# Fitting a minibinder to a bacterial DUF364 protein

This site on a bacterial DUF364 domain-containing protein posed a mixed chemical problem: a binder had to cover hydrophobic side chains and satisfy exposed backbone groups while accommodating the charges around them. All structures and effects described here were computed predictions, and real binding may differ.

Target sequence: MKILHSLIEDCKDSPVKDVVVGIFNTLVIAERAGIASTLRPVRDEGGILPETISGKTTKELARLSLSENPIEASIGLAVINASVPLPKHSVEIDGRELFLKKGKDKICACIGHFPFIQKLEPMLKKLYTFEKKPSEGDLPEEKIPDFLPLADVVLITGMTLTNHSFESVMKHVKKGAYVLFMGPTVPVSPILFDFGIDALCGTLVIEPEMVREQVKMGVSYKDVKGLKKVCIAKERMYG

Starting binder, 66 residues: DDDAEIAAMVSSAFKGSSAKEAYEKLLATGRWRPIKNGLVYVDPDDEDSEVVAVLYFSLQDLPEMQ

A model of the two together, with the target as the first chain:
């Protein structure tokens, strides 16, 4: 995936102090810390060997984002989030407000689960929601080619980086659609704007040791203390 | 749902416990199966379930698990 190769290349190299794989979240502590959602394996084939990650640097481990092993990919994305340079001159935005501003009276699509979406749905012309295990009102992922091309505004989960579906999903996004990329896994990196993304929301780890204990205890992302959500938009990078 | 139940089991096991003690508590439930350097949760409602919650110890905790 070209987007992952670009992110890996941009990573700053530093020694790794800890890697924590929890049931919901994966944390890497290096010079900075990074968090990502844990992609659970489909089967129990996903055990990892500490020897494959021990003694390695962030630049070396960032390549795990390319692995077909879900746990390795999750570690790789957390390494990327610990290691990419943070934007110096960007203006922070509210991602939910931006989604509504762009999507009001428009056809919108969501790839993945976003709890705030149902409150906004009455203000949209139409909402197509795609999930791997759809609930009532959701479309299965197999319907992406049929309905995603209709959307003027698209909200995509950062998990598409971990499961390697990002490029396949973007292939069905119509030209000129406004694309928001959101979730704990999303790197806060302007590099993403080169890949058809117009706005992104990721997560910074402010209190690494506090976050480490909560990740071990299986605290869900929404309840983890010591994090900062950061949203930036391409159009606001220079002004 | 299953995620809430799994989270409660893990949180209860790790509260006030070493990593080794927490893993032993999870194994004792019969709902977790050991793998190399971790545990797998098997969905009690589907024996052929592909749902896996992998719990891997931190690198800092590994010497205590040996």
């Amino acid at each position: 995936m070209k987007i992952l190769h670009s992110l890996i290349e941009d990573c700053k190299d530093s020694p790794v102090k800890d890697v924590v794989v929890g049931i919901f979240n994966t944390l890497v502590i290096a010079e900075r810390a990074g968090i990502a959602s844990t992609l659970r394996p489909v089967r129990d084939e996903g055990g990892i060997l500490p020897e494959t990650i021990s003694g390695k640097t962030t630049k070396e481990l960032a390549r795990l984002s390319l692995s077909e092993n879900p746990i390795e990919a999750s570690i790789g994305l957390a390494v990327i989030n610990a290691s990419v340079p943070l934007p110096k001159h960007s203006v922070e935005i509210d991602g939910r407000e931006l989604f509504l501003k762009k999507g009001k009276d428009k056809i919108c699509a969501c790839i993945g689960h976003f709890p705030f979406i149902q409150k906004l749905e009455p203000m949209l012309k139409k909402l197509y929601t795609f999930e791997k295990k759809p609930s009532e009102g959701d479309l299965p992922e197999e319907k992406i080619p049929d309905f995603l091309p209709l959307a003027d505004v698209v909200l995509i989960t950062g998990m598409t980086l971990t499961n390697h579906s990002f490029e396949s999903v973007m292939k069905h996004v119509k030209k000129g659609a406004y694309v928001l990329f959101m979730g704990p896994t999303v790197p806060v990196s302007p590099i993403l704007f080169d890949f058809g993304i117009d706005a992104l929301c990721g997560t910074l780890v402010i209190e690494p040791e506090m976050v480490r204990e909560q990740v071990k205890m299986g605290v869900s992302y929404k309840d983890v203390k010591g994090l900062k959500k950061v949203c930036i938009a391409k159009e606001r990078m220079y002004g | 749902d299953d995620d809430a139940e799994i989270a409660a089991m893990v949180s209860s096991a790790f509260k006030g416990s070493s990593a080794k003690e927490a893993y032993e508590k999870l194994l004792a439930t019969g709902r977790w199966r050991p793998i190399k350097n971790g545990l797998v949760y098997v969905d009690p409602d589907d024996e052929d379930s592909e749902v896996v919650a992998v719990l891997y110890f931190s690198l800092q905790d590994l010497p205590e698990m040996q």

Initially, the binder's first helix lay against target Ile23, Phe24 and Met217. Binder Tyr56 and Leu59 made backbone hydrogen bonds to target Val21 and Val19, while binder Asp61 paired with target Arg212 and Lys216. Each candidate carried substitutions in the template, meaning the best binder so far.

## 1. Leu59Phe

Leu59Phe was expected to leave affinity about the same, and was not adopted. Leucine had packed against target Val19 and Ile53 and made backbone hydrogen bonds to target Asp18 and Val19. The bulkier ring only grazed these residues, and the contacts did not explain why that cost so little.

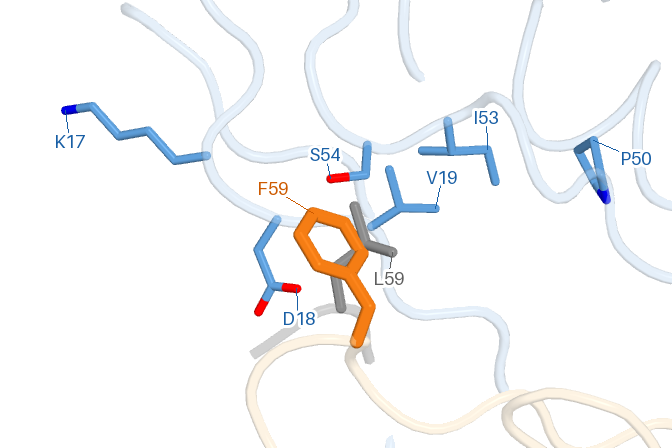
Leu59Phe, with the old side chain gray, the new one orange, and target residues including Asp18, Val19 and Ile53 blue. The close-ups each come from a single predicted structure, whose polar contacts are dashed; only those that persist from model to model count as bonds in the text.

## 2. Ser58Met

Ser58Met was expected to reduce affinity. The small loop serine had rested on target Val20 and hydrogen-bonded to target Arg212. This candidate could not be placed reliably, so crowding and a lost polar contact were only plausible explanations.

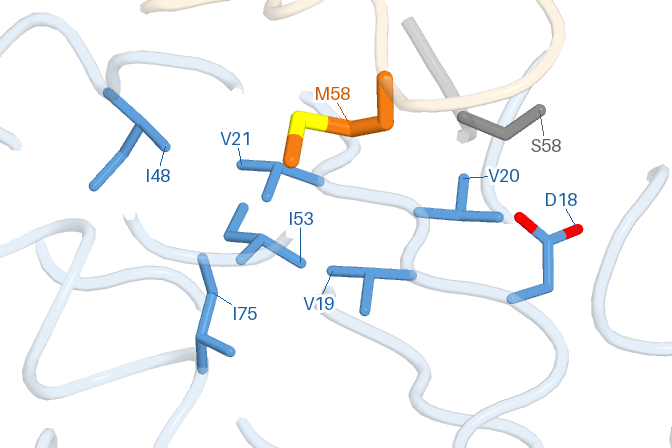
Ser58Met with target residues including Asp18, Val19, Val20 and Val21.

## 3. Glu50Pro/Leu59Pro

For Glu50Pro/Leu59Pro, the prediction was again reduced affinity, with no dependable binding geometry. Binder Glu50 had only brushed the target, whereas Leu59 had bonded to its strand. Proline lacks a backbone NH and could have disrupted that pairing, though neither substitution was tested alone.

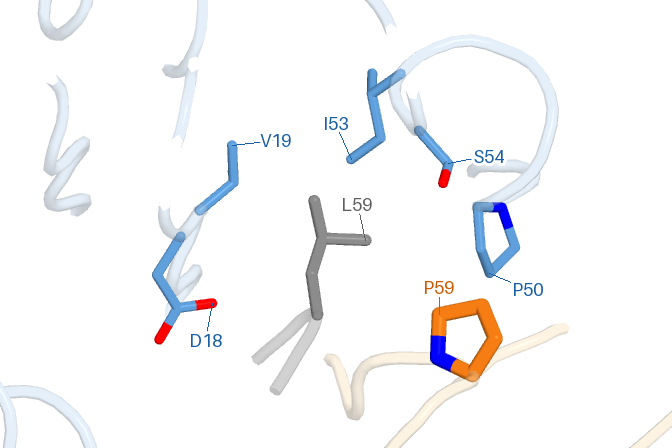
Leu59Pro laid onto the earlier design's pose, beside target Asp18, Val19 and Ile53.

## 4. Ser58Asp/Leu59Pro

Ser58Asp/Leu59Pro was expected to reduce affinity greatly. Aspartate might in principle have paired with target Arg212, but no trustworthy pose emerged. Altering two neighbors that had contacted target Val19 and Val20 probably disturbed the fit along that strand.

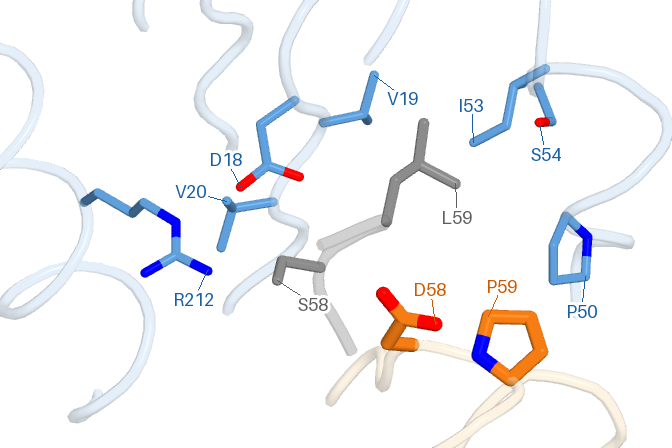
Ser58Asp/Leu59Pro laid onto the earlier design's pose, near target Val19, Val20 and Arg212.

## 5. Val51Asp/Ser58Lys

A large reduction in affinity was also expected from Val51Asp/Ser58Lys. Binder Val51 had only skimmed target Val42, while lysine put a positive charge where serine had bonded to target Arg212. Repulsion was possible, but the paired substitutions and uncertain placement left the cause open.

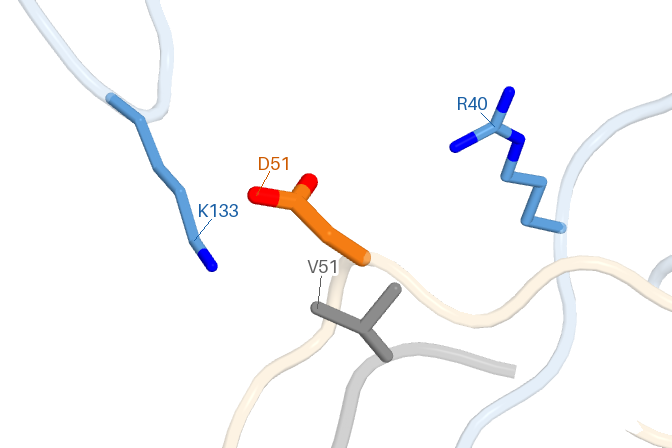
Val51Asp with target Arg40 and Lys133.

## 6. Asn37Leu

Asn37Leu made no appreciable difference to predicted affinity and was set aside. This loop position traded a hydrogen bond to the backbone of target Ile48 for packing against that residue, still touching target Pro50. Hydrophobic contact may have offset the losses, which included binder Arg33's salt bridge to target Asp44.

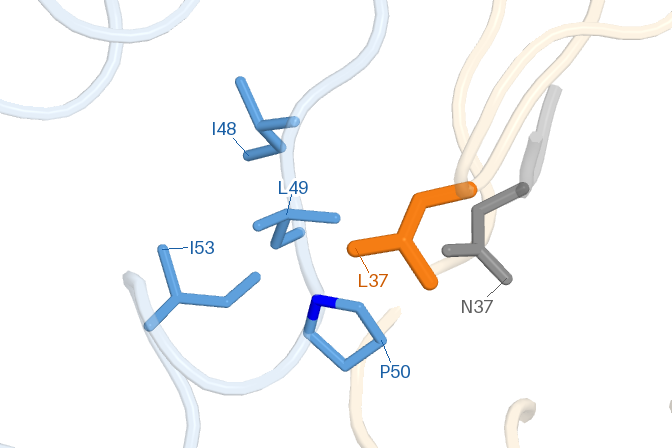
Asn37Leu beside target Ile48, Leu49, Pro50 and Ile53.

## 7. Lys36Glu/Asp61Glu

Lys36Glu/Asp61Glu was expected to reduce affinity. Binder Glu61 preserved both salt bridges to target Arg212 and Lys216, but Glu36 lost lysine's packing against target Leu49. Binder Gln60 also lost its backbone bond to target Asp18. Either substitution could have been responsible.

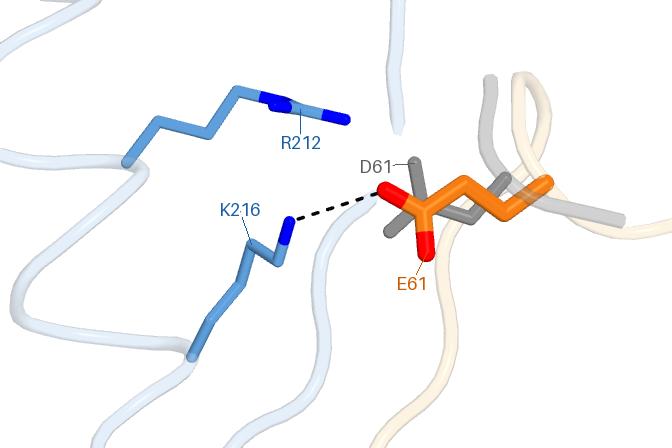
Asp61Glu with target Arg212 and Lys216.

## 8. Ala53Val

With Ala53Val, expected affinity was essentially unchanged, so the starting design remained the template. The loop alanine had packed against target Ile23, whereas valine merely grazed target Arg40. The added bulk apparently found nothing useful to fill.

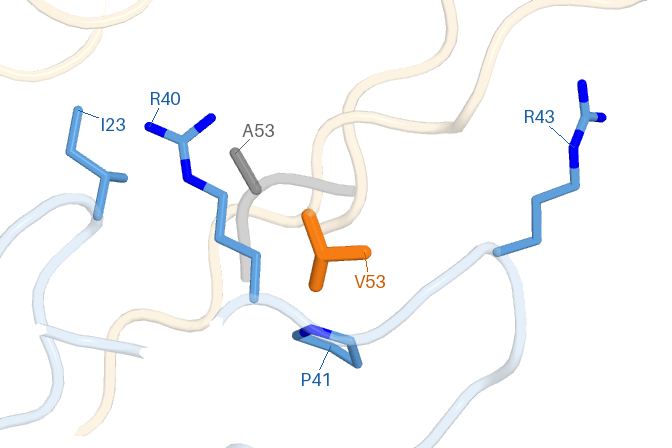
Ala53Val among target Ile23, Arg40, Pro41 and Arg43.

## 9. Phe14Tyr/Ser49Ala

Phe14Tyr/Ser49Ala was expected to enhance affinity and became the template. The aromatic ring in the first helix shifted from target Met217 to Lys216, and binder Tyr56 gained contact with target Gly47. Tyrosine's more polar ring may have suited a lysine neighbor. Binder position 49 made no lasting contact before or after, but an effect on its loop could not be excluded.

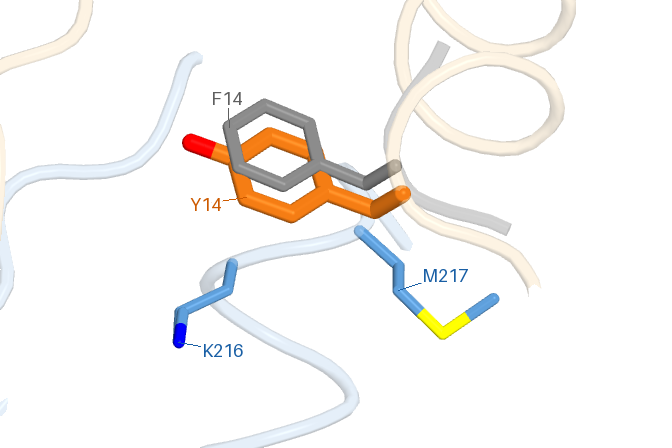
Phe14Tyr beside target Lys216 and Met217.

## 10. Lys36Ser/Phe57Leu

Reduced affinity was predicted for Lys36Ser/Phe57Leu. Serine hardly reached target Leu49, while binder position 57 stayed marginal to target Val19. Hydrogen bonds from binder Ser11 to target Met217 and binder Asn37 to target Ile48 also disappeared. As in candidate 7, lysine's long aliphatic stem may have been missed, though its role was never isolated.

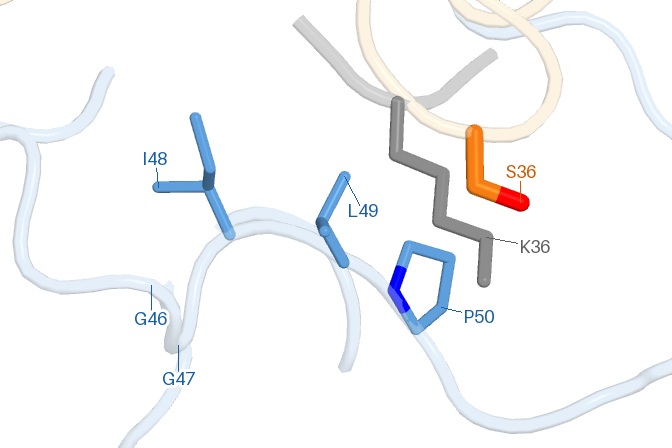
Lys36Ser alongside target residues Gly46 through Pro50.

## 11. Val51Thr

Val51Thr was expected to enhance affinity and was carried forward. In the template, valine had lain along target Pro41 through Asp44, with a backbone bond to Val42. Threonine instead packed against target Arg40 and Pro41. Binder Val52 gained a backbone bond to target Pro41, and binder Lys36 left target Leu49 for a salt bridge with target Glu51. A polar side chain of similar size seemed to let the loop settle differently.

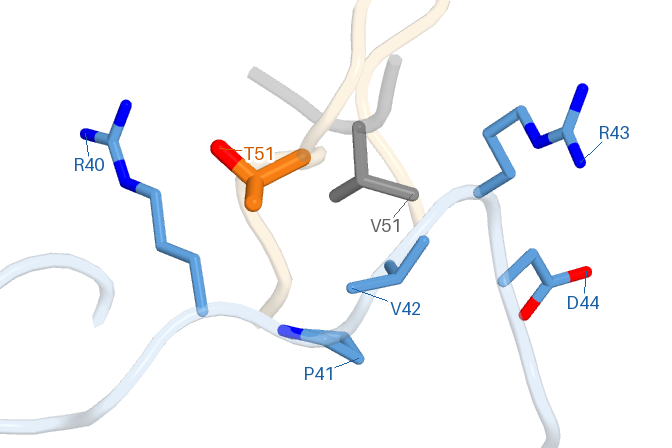
Val51Thr alongside target residues Arg40 through Asp44.

## 12. Gln60Lys

Gln60Lys was expected to reduce affinity. Both versions of this third-helix residue contacted target Asp18, but glutamine's hydrogen bond to target Arg212 gave way to two positive charges close together. Repulsion was the likely cause, although binder Val52 also lost its backbone bond to target Pro41.

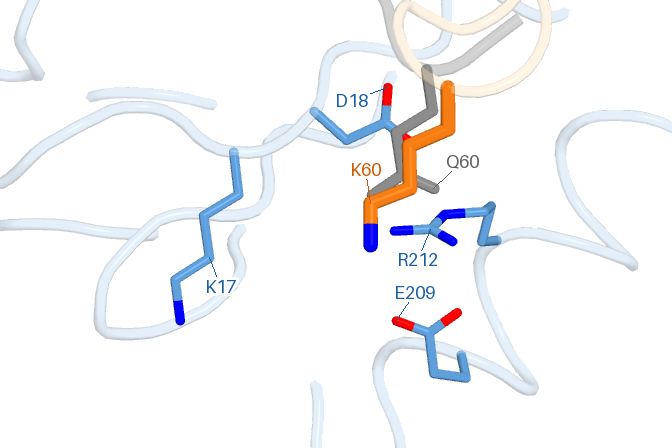
Gln60Lys with target Lys17, Asp18, Glu209 and Arg212.

## 13. Glu50Asp

Glu50Asp left predicted affinity roughly level, and the template stood. Glutamate had made only glancing contacts, while the shorter aspartate formed a salt bridge with target Lys133. Such pairs can yield little when they must compete with water.

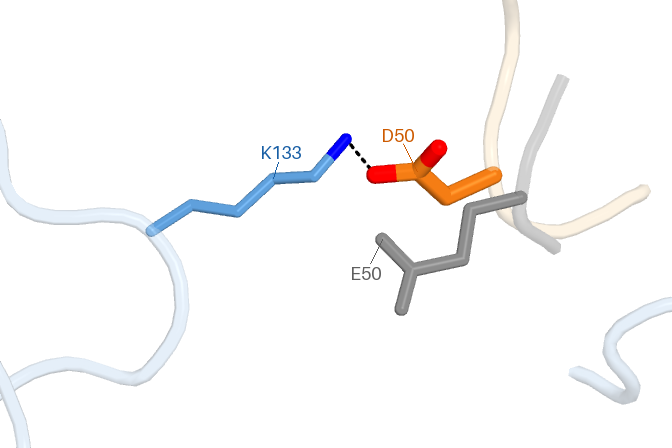
Glu50Asp beside target Lys133.

## 14. Tyr23Arg/Glu50Asp

Together, Tyr23Arg/Glu50Asp were expected to enhance affinity, and both entered the template. Binder Asp50 now made a backbone hydrogen bond to target Arg43. Position 23, in the binder's second helix, had no persistent target contact as either residue. Comparison with candidate 13 suggested that arginine contributed, alone or with aspartate, but the contacts did not reveal how.

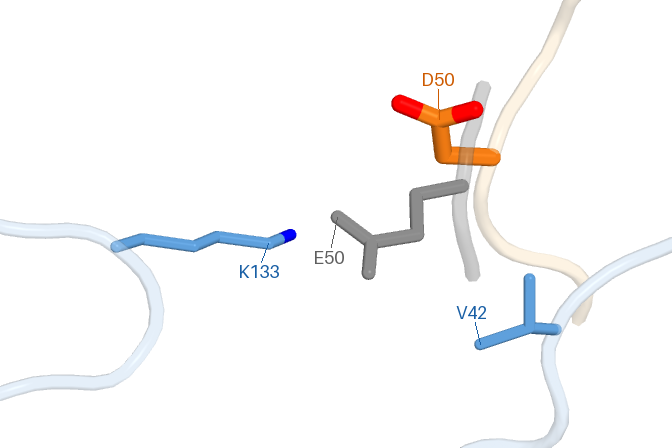
Glu50Asp with target Val42 and Lys133.

## 15. Ala49Phe

Ala49Phe was expected to reduce affinity sharply. Alanine had lightly touched target Arg43, and phenylalanine found no stable partner. Binder Asp50 and Val52 lost their backbone bonds to target Arg43 and Pro41, suggesting that the large ring displaced the loop.

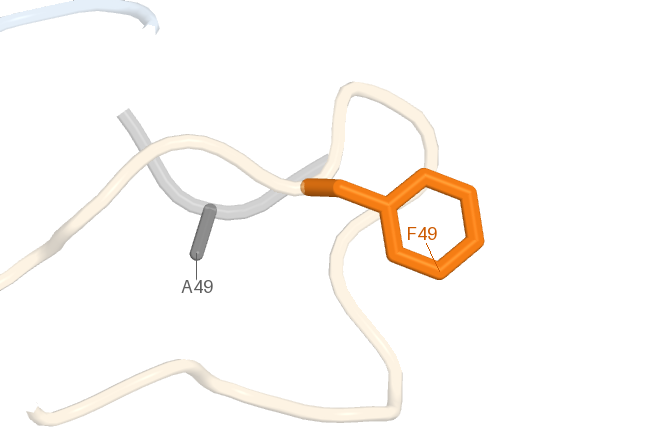
Ala49Phe with the old binder laid onto the new pose and no target residue close enough to draw.

## 16. Val10Ile/Tyr56Ile

Val10Ile/Tyr56Ile brought a large predicted reduction in affinity. Binder Ile10 kept valine's contacts with target Ile23 and Met217. On the binder's third strand, however, Ile56 lost tyrosine's backbone bond to target Val21 and its packing against target Val21 and Ile53. That made Tyr56Ile the likelier cause, although it was not tested separately.

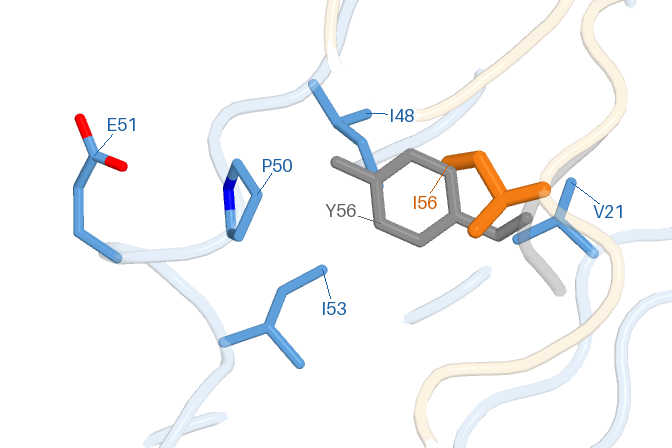
Tyr56Ile with target residues including Val21, Ile48, Pro50 and Ile53.

## 17. Glu47Asp

Glu47Asp was expected to enhance affinity and was kept. Glutamate had scarcely met target Arg43, whereas aspartate hydrogen-bonded to it through the binder's backbone. Binder Thr51 also regained its packing against target Arg40 and Pro41. With charge unchanged, the shorter side chain may have favored a better-fitting loop shape.

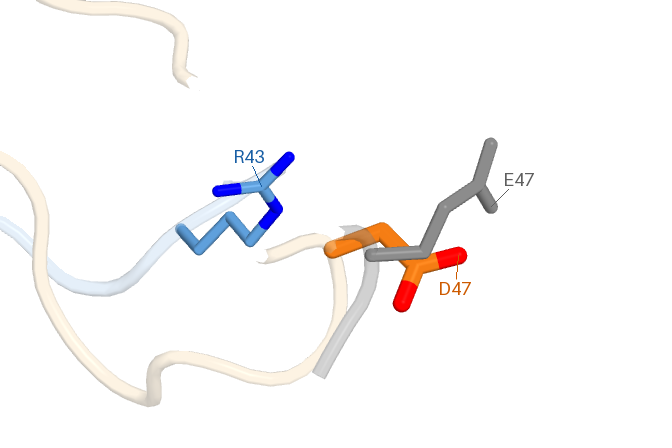
Glu47Asp near target Arg43, with the old binder laid onto the new pose.

## What the predictions favored

Candidate 17 was the best overall, carrying Phe14Tyr/Tyr23Arg/Glu47Asp/Ser49Ala/Glu50Asp/Val51Thr. Its interface was confidently modelled, and its expected affinity was far above that of the start.

Final sequence: DDDAEIAAMVSSAYKGSSAKEAREKLLATGRWRPIKNGLVYVDPDDDDADTVAVLYFSLQDLPEMQ

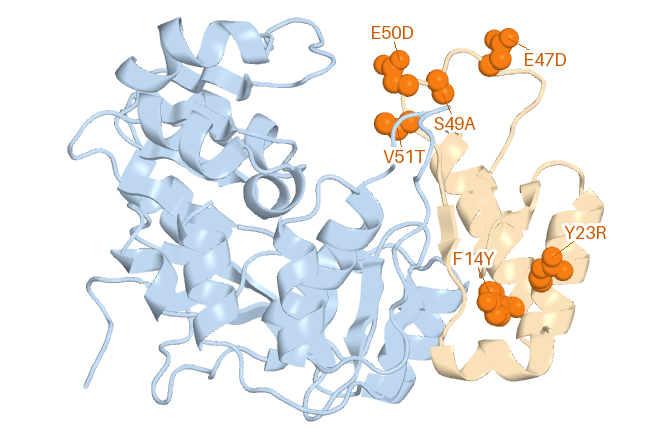
The final complex, with the target pale blue, the binder pale orange and the substituted side chains as orange spheres.

The predictions favored hydrophobic packing supported by backbone pairing. Binder Ile6, Ala7, Val10 and Leu55 covered target Ile23, Phe24 and Met217, with binder Tyr14 against target Lys216 and Met217. The binder's aromatic Tyr56 and aliphatic Leu59 paired with the target strand at Val21 and Val19.

Around that core, the target's basic residues were best met by acidic or neutral polar groups: binder Asp3 at target Arg40, and binder Ser58 and Asp61 at target Arg212. Along target Arg40 through Arg43, the favored binder loop had compact side chains (Asp47, Ala49, Asp50 and Thr51) and hydrogen-bonded largely through its backbone.

In the binder, the predictions argued against a bulky ring at 49, a positive charge at 60 and replacing Ser58. Proline at 59 and replacing Lys36 or Tyr56 also looked unfavorable, although that evidence came only from paired substitutions.